Tuning a helical minibinder against a polyketide cyclase

The target, a polyketide cyclase from Chloroflexota: MAAQFQHSQVIDRPIDKVFHFMVNEHVRNHPRWDPDIELWLEAERPIEVGTVIRRRNRRSGKPVEGTMQVVEYDHNRAFGMLIHDGPIKMNGRITFEPTGDDSTIVTTYFELPDMDESMDKTFLMRRLEESGKVRKKLIESEIKE

The starting binder, 75 residues long: SLRRELREFERAYREIRREARRLLRDEGDLREALEDIEIAYRQARKARRPAEVIFLHFALLGVIHEARKRARRRR

Co-folded model of the target and the binder:
Amino acid sequence: MAAQFQHSQVIDRPIDKVFHFMVNEHVRNHPRWDPDIELWLEAERPIEVGTVIRRRNRRSGKPVEGTMQVVEYDHNRAFGMLIHDGPIKMNGRITFEPTGDDSTIVTTYFELPDMDESMDKTFLMRRLEESGKVRKKLIESEIKE
Amino acid sequence: SLRRELREFERAYREIRREARRLLRDEGDLREALEDIEIAYRQARKARRPAEVIFLHFALLGVIHEARKRARRRR
Repeated sequence: MAAQFQHSQVIDRPIDKVFHFMVNEHVRNHPRWDPDIELWLEAERPIEVGTVIRRRNRRSGKPVEGTMQVVEYDHNRAFGMLIHDGPIKMNGRITFEPTGDDSTIVTTYFELPDMDESMDKTFLMRRLEESGKVRKKLIESEIKE
Repeated sequence: SLRRELREFERAYREIRREARRLLRDEGDLREALEDIEIAYRQARKARRPAEVIFLHFALLGVIHEARKRARRRR
């Protein structure tokens, strides 16, 4: 069974703006909440199913080349991606749900298909929590109430 | 190849542990992260799951890289 984990947070901004920031502008904005990641498109195109985003991950202290392929796009609901970081495969999914008038529940799911479900994920959960804090602050500072 | 990459990562693991003692003396959160990753790493090796071993080795490198960044800021 593949290893799976998730993280949820509330971002105190309307779902349309949160989704646009995190999904439609993903290539521009992801590195702003995770500066060890560079993203680019080889040719200009919208974020949609089938879009392949190039990535370079420097978290280990040296660049690891990879890709992100969009495999799910459901406007204001879900964004799914298949990620390769060198030899590592990861499935990512972000869901969006309104709560109250001007807040959004954002849940990020990760699956590591080559890893056993019993793998200790404490460090990954910690990393997601920290990047989530940065992301929330960034979105709430950039998007006005 | 994956097998060659695994051998390189395992060799570097011994160096990582040696350097970690020096760099993480005063970095409690990173020391906890290192310990969590080492537990998972030993379990993956015992279970002979090479993809997990490689992934966890990248995680170990990430802890050391963060520790080095913090050390540079103190200078």

The site combines a hydrophobic patch (target I88, L112, M115, M119, F123 and L124) with a polar rim that includes target R59, S60, D114, R126 and R127. The binder meets it with helices 2 and 3. All structures and binding effects here are computed, and none has been measured. Each round mutates the working design, the best so far, and is judged against it.

Round 1 makes E52L/L61H in helix 3, and predicted binding is weaker. Binder E52 had lain against target M115, D116 and M119 and hydrogen-bonded to the D116 backbone, while L61 touched target S60. Leucine's side chain cannot make that bond, which may matter, but the variant has no reliable pose and either mutation could be responsible.

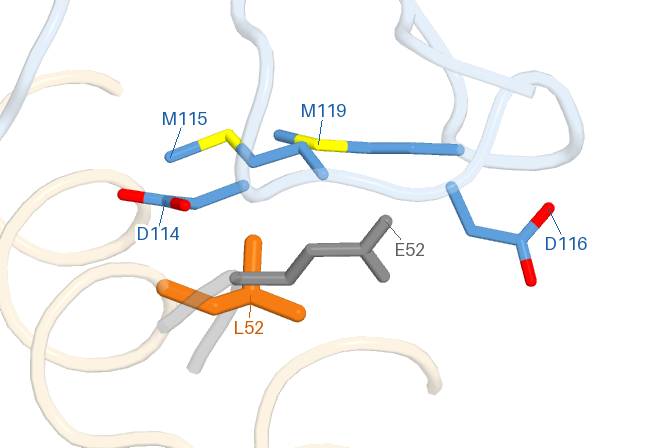
E52L beside target D114, M115, D116 and M119, with the old side chain gray, the new one orange and the target blue. Each close-up shows one of several predicted models, with close polar atoms joined by dashes; the text counts only contacts that most of the models share.

Round 2 tries F55I/L61A, which is predicted to impair binding. Binder F55 sits in the middle of the hydrophobic patch, touching all six of its residues, and a shorter, branched isoleucine probably cannot fill that space. Again the model cannot place the binder with confidence, and the change at 61 shares the suspicion.

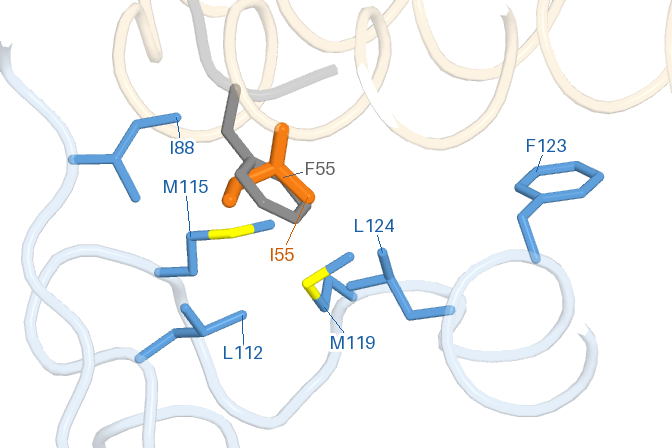
F55I among target I88, L112, M115, M119, F123 and L124.

With E5T/F58Q in round 3, the modelled interaction gets much stronger. Binder position 5, in helix 1, has no consistent contact either way. Position 58 gives up its ring's contacts with target P87 and I88 for a hydrogen bond to target S60, and binder L56 now also reaches target M119. A polar side chain may suit this edge of the patch better. The pair enters the working design.

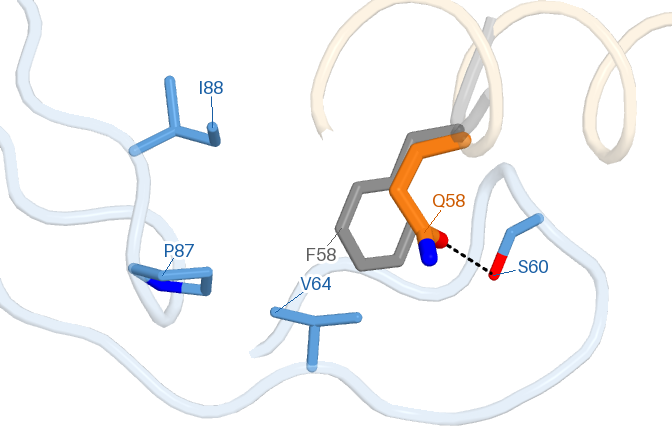
F58Q near target S60, V64, P87 and I88.

Round 4 brings A51R/E52R/L56I, and computed binding goes down sharply. Binder A51 had only grazed the target, E52 held the backbone of target D116, and L56 rested on target M119 and F123. Two long, positive side chains might crowd this loop despite its acidic residues, but without a trustworthy pose that remains a guess.

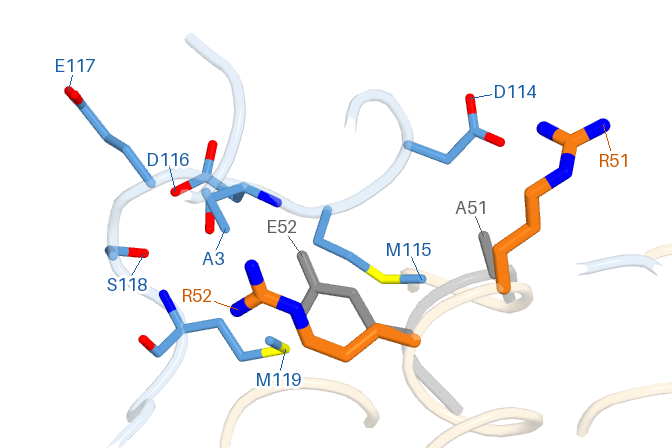
E52R and A51R laid onto the earlier design's pose, near the target's D114 to M119 stretch.

Round 5, A51W/A59I/H65E, leaves predicted binding about the same. Binder W51 hydrogen-bonds to the backbone of target D114, while I59 still touches target F123 and E65 still touches target S60 and G61. Gains and losses elsewhere may cancel out, and the mutations are not kept.

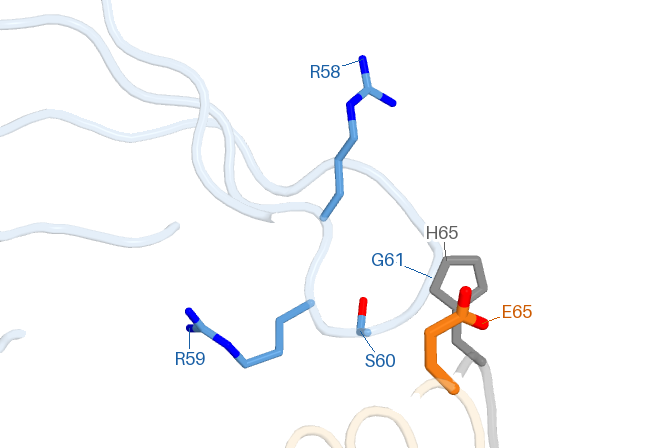
H65E beside target R58, R59, S60 and G61.

In round 6, D36N in helix 2 makes the design less likely to bind, by the model. Binder D36 had formed a salt bridge with target R126 and touched T122. Asparagine, similar in size but neutral, touches target D120 instead, and binder Q58 loses its hydrogen bond. Since this is a single mutation, it makes a good case that the negative charge matters.

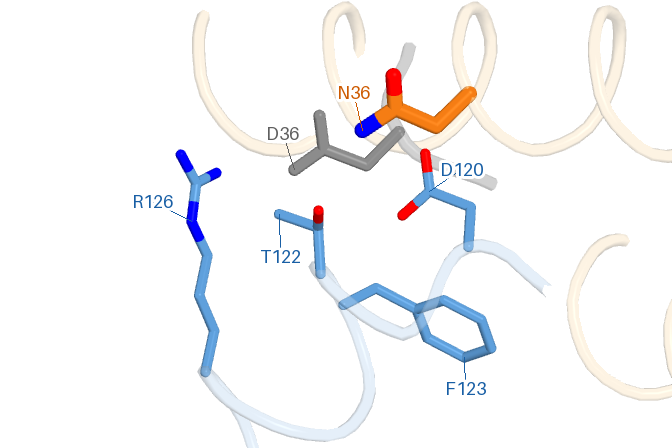
D36N with target D120, T122, F123 and R126.

Round 7 introduces A59F, and predicted binding is stronger. The binder's alanine reached only target F123, whereas the ring spans target R59, F123, L124 and R127. It appears to fill spare room between hydrophobic side chains and the long stems of two arginines. Binder F55 loses touch with F123, but F59 is carried forward.

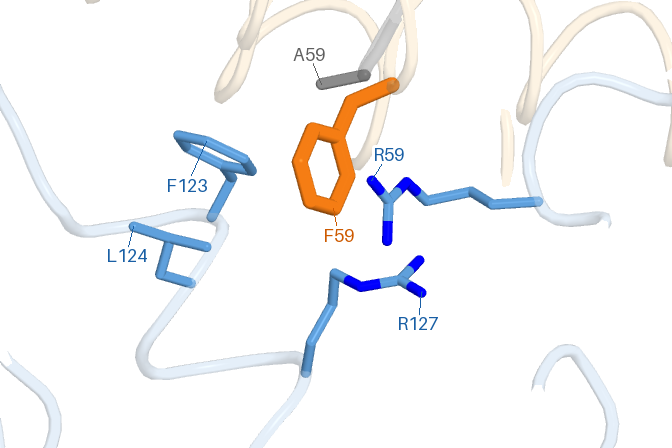
A59F among target R59, F123, L124 and R127.

Round 8 follows with F59I, and the modelled interaction gets much weaker. Isoleucine keeps only target F123, and binder I37 and Q58 lose contacts too. Being hydrophobic seems insufficient here without the reach of a ring. Isoleucine also brought no net gain in round 5, though the contacts do not fully explain a drop this large.

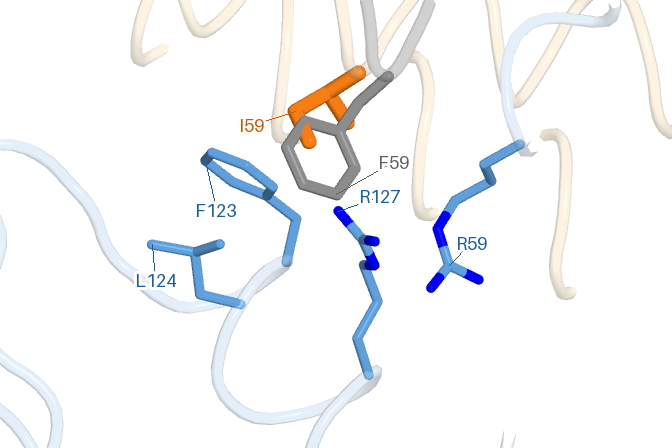
F59I with target R59, F123, L124 and R127.

E32Q, in round 9, has no clear effect on computed binding. Binder E32, in helix 2, had a salt bridge with target R126, which glutamine only brushes. That bridge looks dispensable, perhaps because binder D36 already pairs with the same arginine. The working design keeps E32.

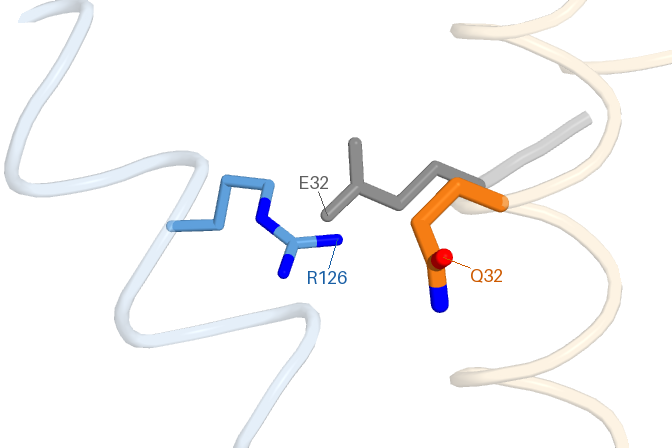
E32Q beside target R126.

Round 10 pairs E32D with F55M, and computed binding goes down. The shorter binder D32 hardly reaches target R126. M55 touches everything the phenylalanine did, plus target M119 and F123, but binder Q58 loses its hydrogen bond. Since losing the bridge at 32 was tolerated in round 9, the flexible methionine is the likelier culprit: touching more neighbors need not mean fitting them well.

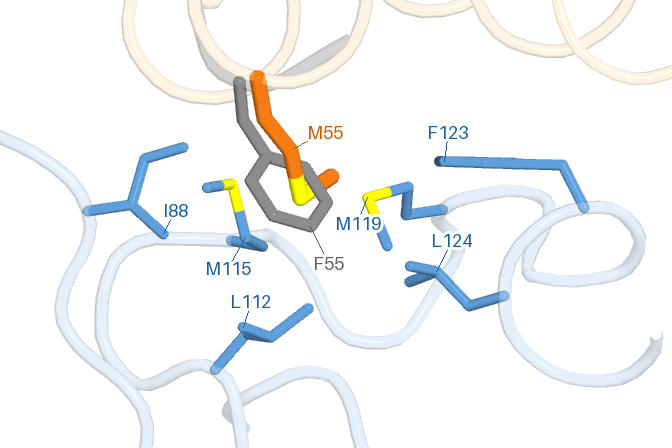
F55M among target I88, L112, M115, M119, F123 and L124.

Round 11 combines E32W/D36V/F55V and is predicted to impair binding. Binder W32 and V36 both touch target F123, but both salt bridges to target R126 are gone. The small V55 keeps target I88 and M115 while losing L112 and L124. The binder shifts, and its E52 lets go of the target D116 backbone. New hydrophobic contacts apparently fail to cover these losses.

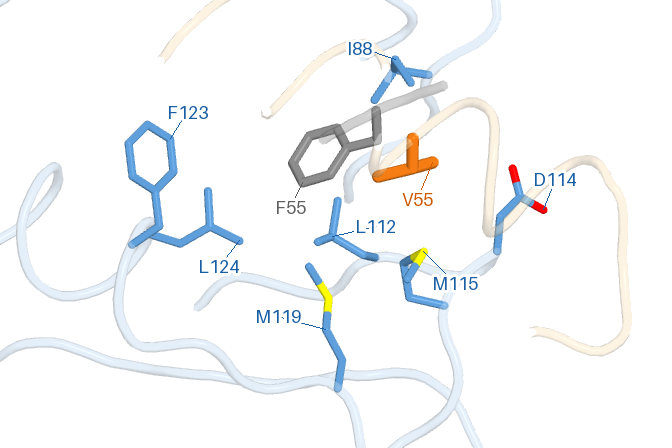
F55V with target I88, L112, D114, M115, M119, F123 and L124.

After A40W in round 12, the design is more likely to bind, by the model. The helix 2 alanine lay against target D120, while tryptophan reaches target F123, which binder D36 and I37 no longer touch. Binder I54 also gains target I88. One broad aromatic face may cover F123 better than two smaller side chains did. W40 joins the working design.

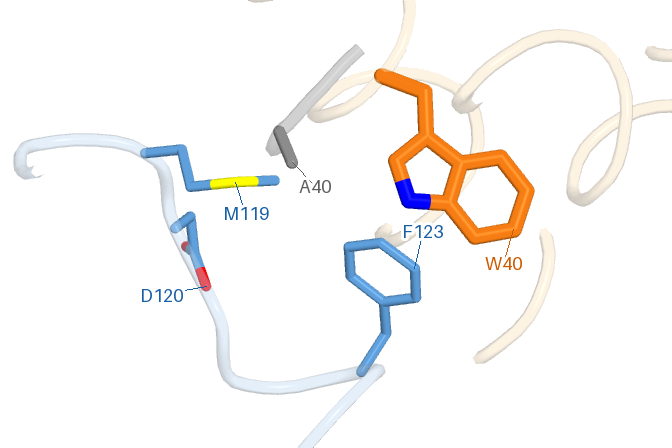
A40W near target M119, D120 and F123.

Round 13 makes W40L/E52S, and predicted binding is far weaker. Binder L40 meets target M119 instead of F123, and S52 hydrogen-bonds to the target D114 backbone but loses M115. The binder moves, breaking the salt bridge between its D36 and target R126. Both side chains shrink, and either could have unseated it.

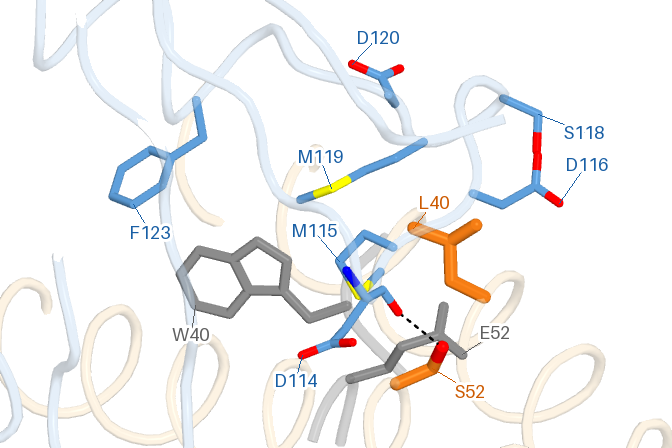
E52S and W40L near target D114, M115, M119, D120 and F123.

With A51L/Q58Y/F59A in round 14, computed binding goes down steeply. Binder L51 adds target P87, and Y58 settles against target V64 and I88, but A59 holds none of the ring's contacts and the pose changes. Losing F59 is the natural suspect after rounds 7 and 8, although putting a ring back at 58 could also hurt.

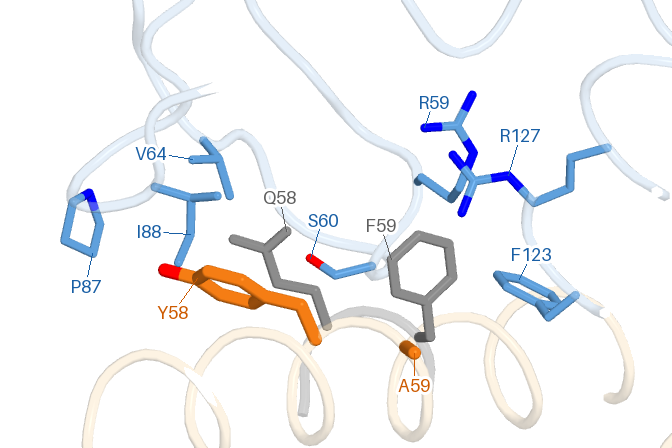
Q58Y and F59A with target R59, S60, V64, P87, I88, F123 and R127.

Round 15 tests T5E/Q58S, and the modelled interaction holds about steady. Binder position 5 still has no lasting contact. Q58 by now only skims the target, and serine hydrogen-bonds to target R59. So neither T5 nor Q58 seems essential, and the gain in round 3 may owe more to removing the phenylalanine. The working design is unchanged.

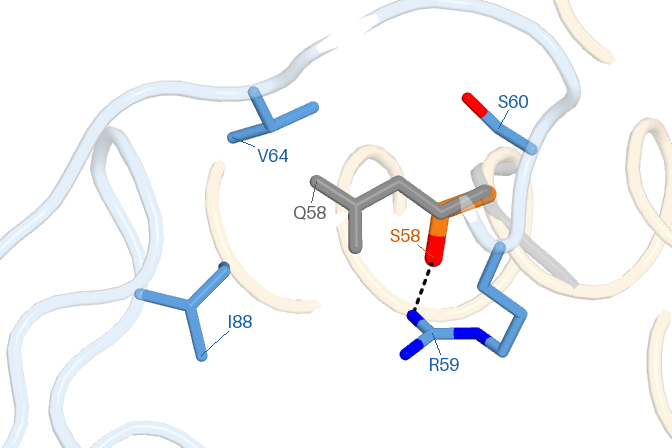
Q58S near target R59, S60, V64 and I88.

A51M, in round 16, leaves the design about as likely to bind, by the model. Methionine keeps target D114 and adds P87 and I88, but binder I54, F55 and F59 each lose a neighbor. The extra bulk seems to trade one set of contacts for another, and it is not kept.

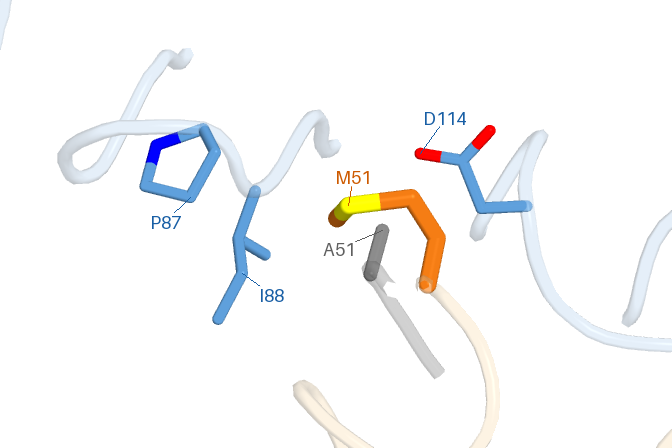
A51M beside target P87, I88 and D114.

Round 17 makes E32Q/A51V/G62S, which is predicted to improve binding. Binder Q32 stays against target R126 without a salt bridge, and V51 stays against target D114. In helix 3, G62 had scarcely met the target, whereas serine touches target R59 and hydrogen-bonds to R127, both of which binder F59 gives up. The new hydroxyl is an appealing explanation, since E32Q alone made no clear difference earlier, but no variant isolates it. All three are kept.

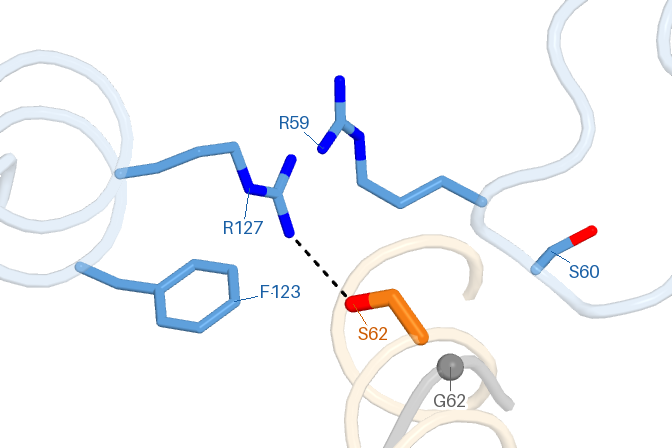
G62S with target R59, S60, F123 and R127.

That variant is the best overall, carrying E5T/E32Q/A40W/A51V/F58Q/A59F/G62S. Its predicted binding is far stronger than the starting design's, and the model is confident about its interface.

The final sequence: SLRRTLREFERAYREIRREARRLLRDEGDLRQALEDIEIWYRQARKARRPVEVIFLHQFLLSVIHEARKRARRRR

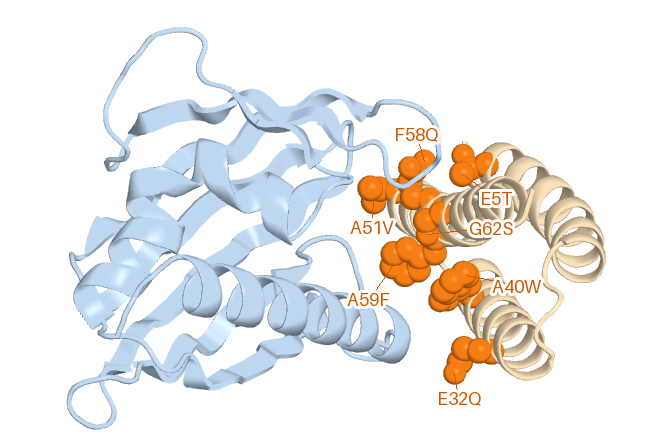
The final complex, with the target pale blue, the binder pale orange and side chains that differ from the start as orange spheres.

For this target, the predictions favor three aromatic side chains on the hydrophobic patch. Binder F55 sits among target I88, L112, M115, M119 and L124, binder F59 covers target F123 and L124, and binder W40 meets F123 from helix 2. Single mutations support 40 and 59, while the case for 55 rests on combined changes.

Around the rim, the predictions favor an acid at binder 36 to pair with target R126, glutamate at 52 beside target M115, and a polar glutamine or serine at 58. Serine at 62, bonding to target R127, is promising but less certain. The final model also has salt bridges from binder R49 to target D114 and from binder K69 to the target's own D36, though neither binder position was varied.

Binder 32 can do without its charge, and 51 tolerates several hydrophobic side chains. The changes to avoid, by the model, are swapping the three aromatics for aliphatic residues and neutralizing binder D36. Replacing binder E52 or L61 also looks risky, although neither was changed alone.